Nanobody recognition of an XRE family transcriptional regulator

A binder for this XRE family transcriptional regulator from Streptomycetaceae had to cover nonpolar side chains on helices while accommodating the charged groups and loop backbone beside them. Nanobody variants were ranked on this problem, each against the working design, the best up to that point. All structures and outcomes were predicted by computation, and none was checked by experiment.

Target sequence: MEDLPESVDRHILDHRIILALKAIMDASGCTLHEAIDVFGVRYEQLRRDRPDDFQVSREEYGRNVYT

Starting nanobody, numbered sequentially along the chain: EVQLLESGGGEVQPGGSLRLSCAASGFTFSMYSMSWYRQAPGKQREWVSVIFTDGVAFYAESVKGRFTISRDNAKNTLYLQMSSLRAEDTAVYYCAKLVTLDSGRLSLYWGQGTLVTVKP

A model of the two together, with the target as the first chain:
């Protein structure tokens, strides 16, 4: 059973991609590509359910270099 | 343009050691998480290790304790120190850069690979 830490949502919303991936990998012991998939699913859920909590648009989210 | 150039592959006896290097150019190396993958003949490419921008590393279970990922941001170079090599470690090893696509999705940009052969 994969329960994501609460911090994953905050990291995704705050555009802290690396911290989100690390939290996913720490919690589940998964591979990097599995963490990327988990991130993608949760990202789209948050865009649908909490769009106003994001700091940047979809375009800006994918455009820039990140930590 | 982004380039990732792996080197250091070769033939080695079981129990031996190799250090792989990945020379990066065309991007600000220190701002990206980097990873190693490998692909044995006839198999799917599999994840080996990742090092995040803060230096924290994760490893596939099959290589824990034997492989060490590291980076030198001043030299724009990613490393994989391999020890206690086994026949099942024979593969083409790829370095990869974690990237974001226009859609907001995450993906990996691949190097060309370097062959590691562990003799039986």
């Amino acid at each position: 059973m994969e329960d994501l830490p609460e911090s994953v949502d905050r990291h995704i919303l705050d555009h802290r991609i690396i911290l989100a991936l690390k939290a996913i990998m720490d919690a589940s012991g998964c591979t990097l590509h599995e963490a990327i998939d988990v991130f993608g699913v949760r990202y789209e859920q948050l865009r649908r359910d909490r769009p106003d909590d994001f700091q940047v648009s979809r375009e800006e989210y994918g455009r820039n270099v990140y930590t | 343009e982004v380039q990732l150039l792996e080197s250091g592959g070769g033939e080695v006896q079981p129990g031996g050691s190799l250090r792989l290097s990945c020379a990066a150019s065309g991007f600000t190396f220190s701002m990206y998480s980097m990873s190693w993958y490998r692909q044995a003949p006839g198999k799917q490419r599999e994840w080996v290790s990742v090092i995040f921008t803060d230096g924290v590393a994760f490893y596939a279970e099959s290589v824990k304790g034997r492989f060490t990922i590291s980076r030198d941001n001043a030299k724009n170079t990613l490393y994989l120190q391999m020890s206690s090599l086994r026949a099942e470690d024979t593969a083409v090893y790829y370095c990869a850069k974690l990237v974001t696509l226009d859609s907001g999705r995450l993906s990996l940009y691949w190097g060309q690979g370097t062959l590691v052969t562990v003799k039986p």

Initially, the binder's Trp47, Val50, Phe52 and Phe58 covered the surface around target Met25, and its Asp54 formed a salt bridge with target Lys22. From the binder's third binding loop, CDR3, Leu98 and Leu106 reached target Ile36.

The first design changed phenylalanine 52 to leucine and phenylalanine 58 to leucine, and was predicted to bind far more weakly. In CDR2, Phe52 had covered target Ile18, Leu21, Lys22 and Met25, and Phe58 target Lys22, Met25 and Asp26. No reliable pose emerged, suggesting that leucines could not replace both broad rings.

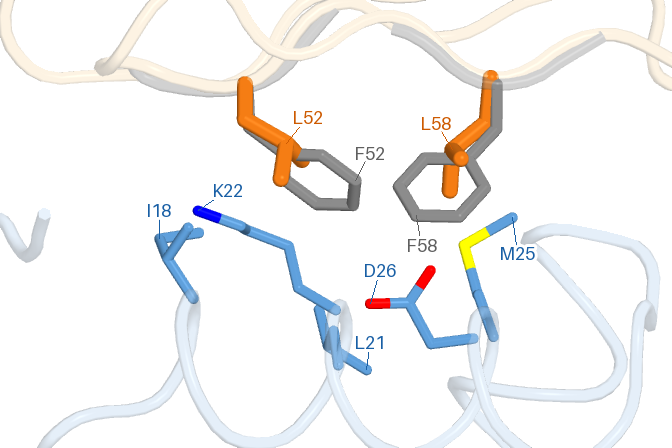
Phenylalanines 52 and 58 to leucine, overlaid on the earlier pose, with old side chains gray, new ones orange, and target Ile18, Leu21, Lys22, Met25 and Asp26 blue. Throughout, dashed lines are the polar contacts of just the one model drawn; the description keeps to bonds found in a majority of the models.

With tyrosine 32 to isoleucine and phenylalanine 52 to valine, the nanobody was predicted to bind more weakly. Tyr32 in CDR1 had rested on target Val65. Both changes removed aromatic surface, a plausible cost, although the new pose was uncertain.

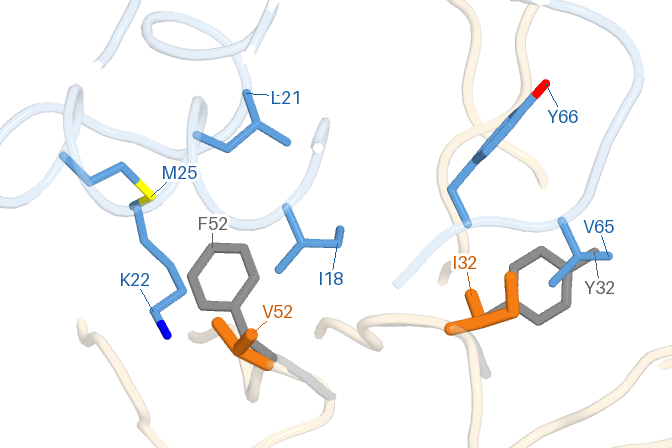
Phenylalanine 52 to valine and tyrosine 32 to isoleucine, overlaid on the earlier pose near target Ile18, Met25 and Val65.

Serine 33 to valine and leucine 98 to tryptophan gave a design predicted to bind far more weakly. Ser33 had grazed target Ile18, while Leu98 lay against target Ile36. The larger replacements may have crowded the interface, but no dependable pose showed this.

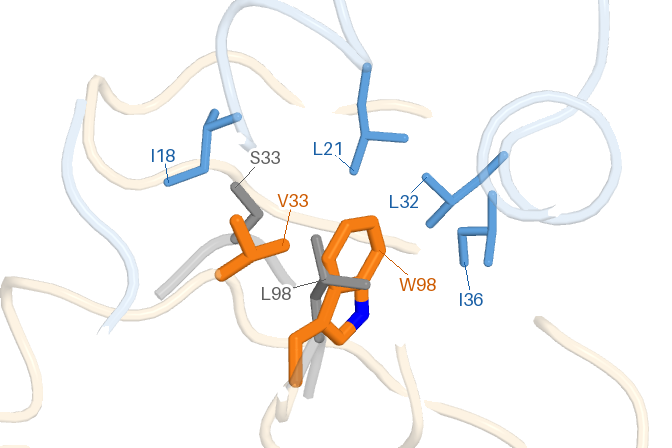
Leucine 98 to tryptophan and serine 33 to valine, near target Ile18, Leu21, Leu32 and Ile36.

A design combining valine 56 to glutamate with threonine 100 to alanine was predicted to bind far more tightly. Val56 had scarcely reached target Lys22, whereas glutamate lay against it and formed a salt bridge. Ala100 still contacted target Gly62 but lacked threonine's hydrogen bond to its backbone. The new charge pair was the likelier benefit, though neither change was tried alone. Both entered the working design.

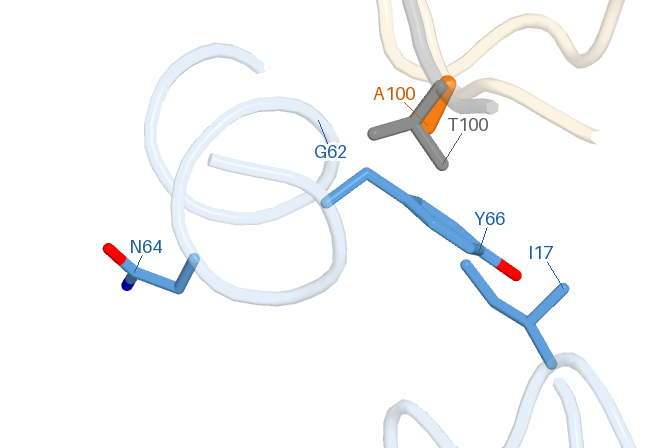
Threonine 100 to alanine, near target Ile17, Gly62, Asn64 and Tyr66.

After glutamate 56 to leucine and serine 103 to glycine, the binder was predicted to bind far more weakly. Leucine still lay against target Lys22 but could not pair with its charge, a likely cost. Position 103 kept its faint contacts with target Tyr43 and Arg58 and added one with Tyr61. The pair was dropped.

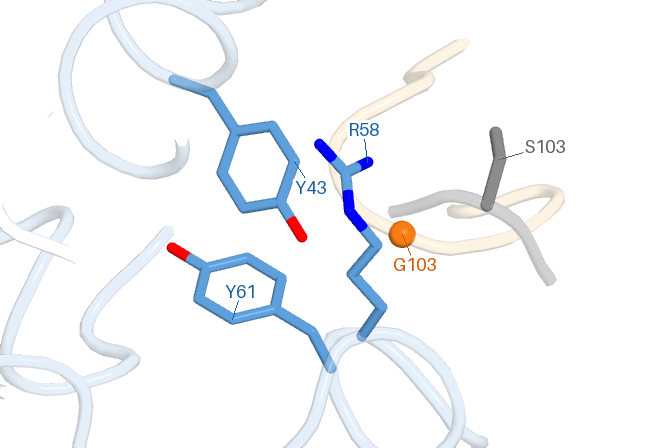
Serine 103 to glycine, near target Tyr43, Arg58 and Tyr61.

Phenylalanine 52 to tyrosine, with leucine 101 to phenylalanine, produced a design predicted to bind far more weakly. Its pose was unresolved. Leu101 had only brushed target Gly62, while Phe52 occupied a largely nonpolar patch where a hydroxyl might have been costly to bury.

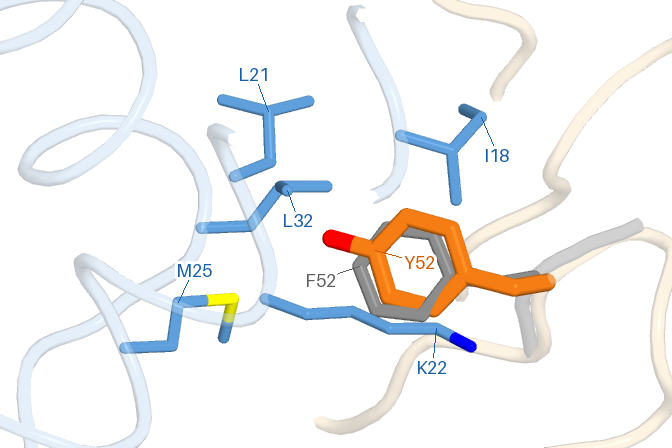
Phenylalanine 52 to tyrosine, overlaid on the earlier pose near target Ile18, Leu21, Met25 and Leu32.

The design with phenylalanine 52 to leucine and aspartate 54 to asparagine was predicted to bind far more weakly. It could not be placed reliably, perhaps because target Lys22 lost both a neighbouring ring and a charged partner.

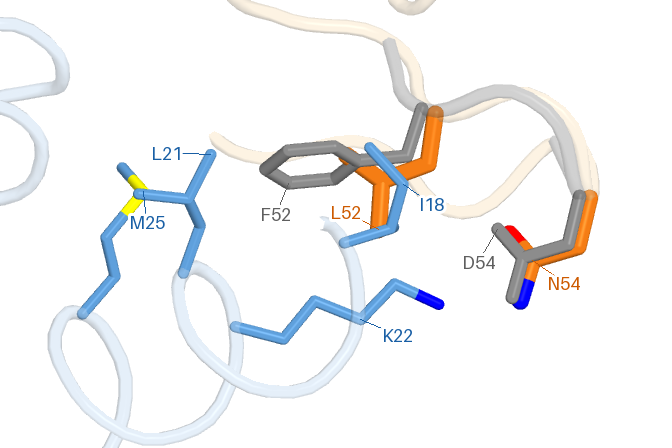
Phenylalanine 52 to leucine and aspartate 54 to asparagine, overlaid on the earlier pose near target Ile18, Lys22 and Met25.

Changing methionine 31 to aspartate and phenylalanine 58 to leucine gave a nanobody predicted to bind far more weakly. No clear pose resulted. Met31 had merely skimmed target Val65 and Tyr66, so losing the ring over target Met25 was a plausible cause, though the added charge could also have mattered.

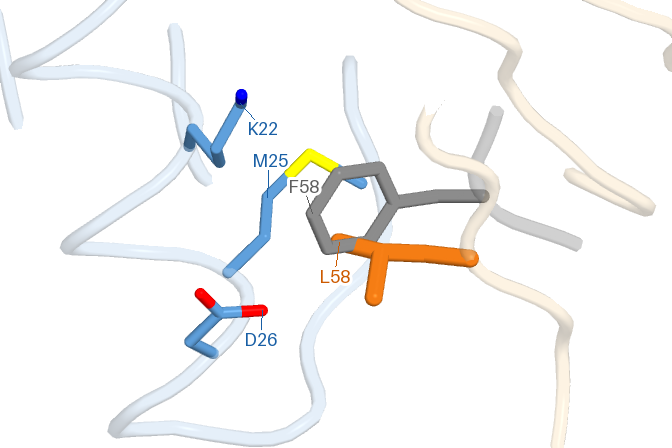
Phenylalanine 58 to leucine, near target Lys22, Met25 and Asp26.

With aspartate 54 to tryptophan and aspartate 102 to arginine, the design was predicted to bind far more weakly. The first change removed a salt bridge to target Lys22; the second reversed a charge lightly touching target Arg58 and Glu59. Without a trustworthy pose, either remained a possible cause.

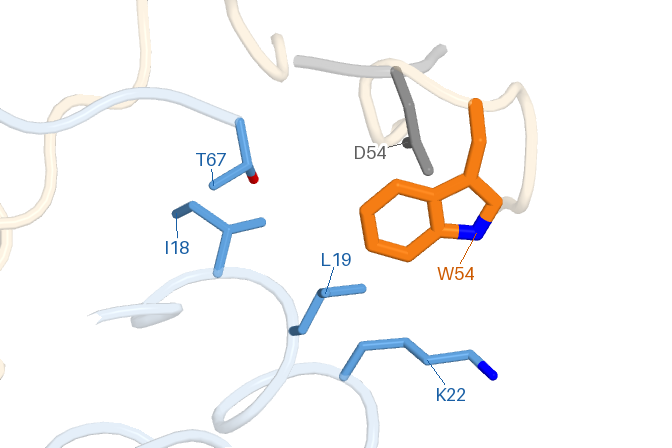
Aspartate 54 to tryptophan, near target Ile18, Leu19, Lys22 and Thr67.

Leucine 101 to aspartate and aspartate 102 to phenylalanine yielded a design predicted to bind far more weakly. Both positions stayed in marginal contact, 101 with target Gly62 and 102 with target Arg58, Glu59 and now Gly62. Binder Tyr32 gained packing against target Val65. These contacts did not explain the loss.

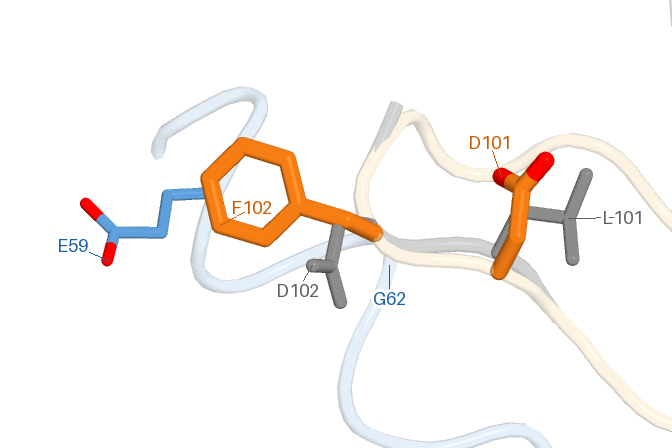
Aspartate 102 to phenylalanine and leucine 101 to aspartate, near target Glu59 and Gly62.

The design carrying aspartate 102 to glycine and serine 103 to glycine was predicted to bind far more tightly. Both old residues had made only glancing contacts. Now Gly102 brushed target Tyr61, and Gly103 formed a backbone-to-backbone hydrogen bond with it. Glycine permits backbone angles that other residues disfavor, which may have let CDR3 settle against the target loop. Both changes joined the working design.

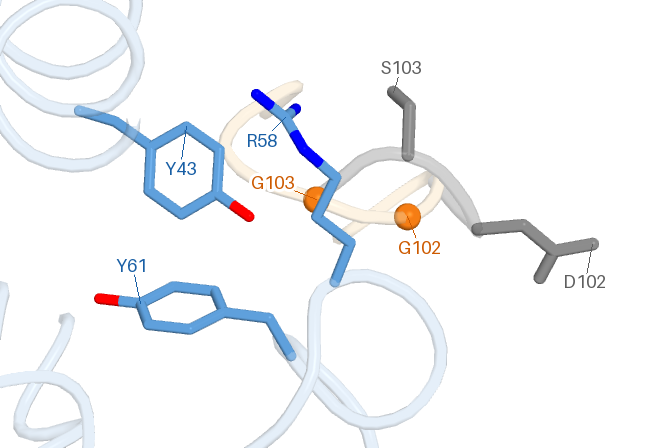
Serine 103 to glycine and aspartate 102 to glycine, near target Tyr43, Arg58 and Tyr61.

After phenylalanine 58 to glutamate and glycine 102 to serine, the nanobody was predicted to bind far more weakly. It had no convincing pose. Glutamate replaced a packed ring with a charge that target Asp26 might repel, and serine may have restricted the loop beside target Tyr61.

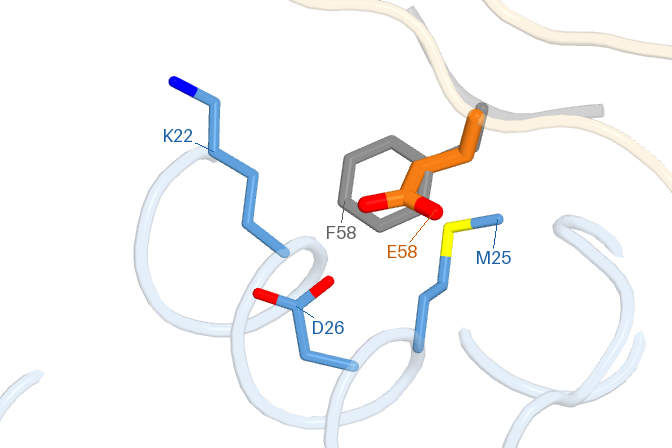
Phenylalanine 58 to glutamate, near target Lys22, Met25 and Asp26.

Threonine 53 to serine and leucine 108 to tyrosine made a design predicted to bind far more weakly. Thr53 had nestled against target Ile18 and Tyr66, but serine, lacking its methyl group, held no lasting contact. Tyr108 kept target Ile36 and added Leu32. Elsewhere, binder Met31 and Tyr37 lost hydrogen bonds to the backbone of target Thr67 and His33, respectively, and binder Val50 left target Met25. These losses apparently outweighed the added packing.

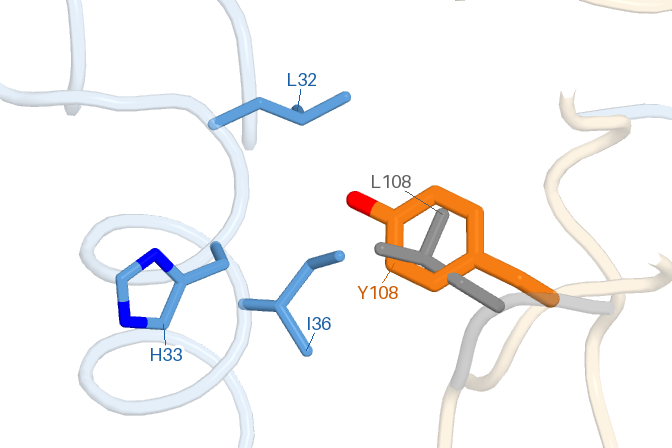
Leucine 108 to tyrosine, near target Leu32, His33 and Ile36.

A design with aspartate 54 to serine and glycine 104 to alanine was predicted to bind far more weakly. Alanine pressed against target Phe39 and Tyr43, which glycine had only grazed, but serine gave up the salt bridge to target Lys22. The same Met31 and Tyr37 hydrogen bonds disappeared, as did binder Thr53's packing against target Ile18, probably adding to the cost.

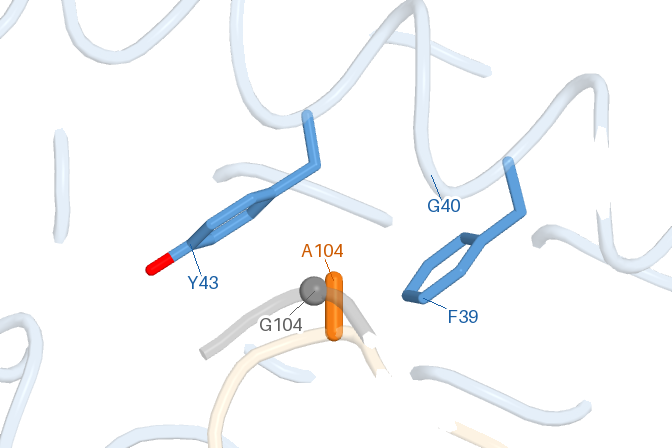
Glycine 104 to alanine, near target Phe39, Gly40 and Tyr43.

With glycine 102 to alanine and glycine 103 to isoleucine, the binder was predicted to bind far more weakly. Ala102 skimmed target Gly62 and Asn64, and Ile103 traded the backbone hydrogen bond for packing against target Tyr43 and Tyr61. The pose shifted, creating some contacts elsewhere but breaking the backbone bonds from binder Met31 and Ser33 to target Thr67. The added bulk seemed to displace the binder.

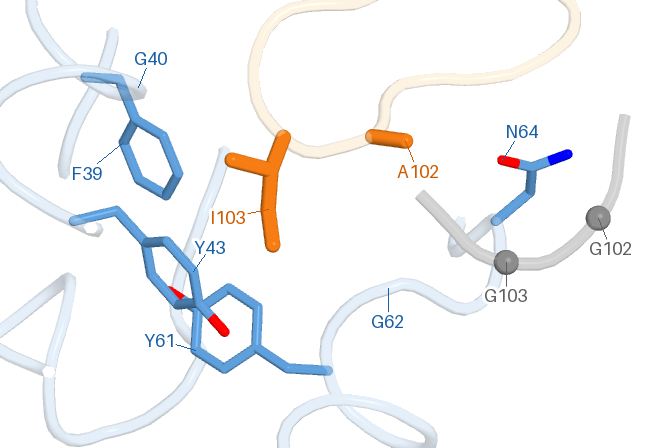
Glycine 103 to isoleucine and glycine 102 to alanine, with the old binder overlaid on the new pose near target Tyr43, Tyr61 and Gly62.

Serine 35 to arginine and aspartate 54 to lysine gave a design predicted to bind far more weakly. No pose was well defined. Lysine put a like charge where aspartate had paired with target Lys22, and arginine may have been too large where serine had just reached target Leu32.

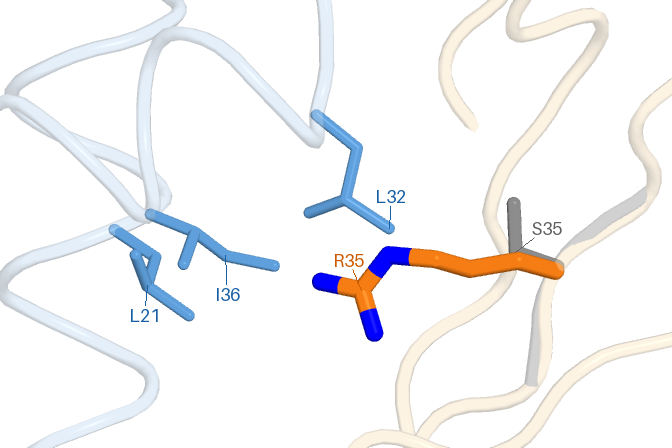
Serine 35 to arginine, overlaid on the earlier pose near target Leu21, Leu32 and Ile36.

The design with leucine 98 to isoleucine and glycine 103 to serine was predicted to bind far more weakly. Ile98 kept its contacts with target Thr67 but exchanged target Ile36 for Leu32. Ser103 retained the backbone bond to target Tyr61 and added packing and a hydrogen bond with target Tyr43, while binder Thr53 lost target Tyr66. These mixed shifts did not clearly explain so large a decline.

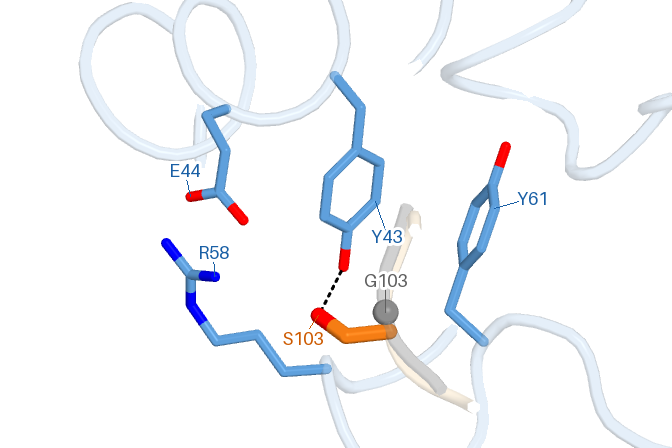
Glycine 103 to serine, near target Tyr43, Glu44, Arg58 and Tyr61.

The best design overall carried valine 56 to glutamate, threonine 100 to alanine, aspartate 102 to glycine and serine 103 to glycine. It was predicted to bind far more tightly than the start, with a confidently modelled interface.

Final sequence: EVQLLESGGGEVQPGGSLRLSCAASGFTFSMYSMSWYRQAPGKQREWVSVIFTDGEAFYAESVKGRFTISRDNAKNTLYLQMSSLRAEDTAVYYCAKLVALGGGRLSLYWGQGTLVTVKP

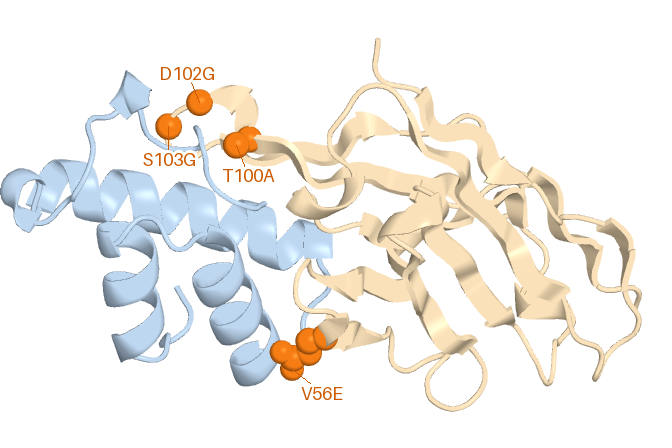
The final complex, with the target pale blue, the binder pale orange and side chains differing from the start as orange spheres.

Because changes came in pairs, preferences at single positions remained inferences. The predictions favored binder phenylalanines at 52 and 58 over the helix bearing target Met25, acidic residues at 54 and 56 around target Lys22, threonine at 53 against target Ile18 and Tyr66, and leucines at 98 and 108 joining Leu106 on target Ile36. Along the target loop, they favored small binder residues, alanine at 100 and glycines at 102 to 104, and intact backbone hydrogen bonds to target Tyr61 and Thr67. They disfavored replacing either phenylalanine, removing or reversing the charges facing Lys22, and adding CDR3 bulk at the expense of contacts elsewhere.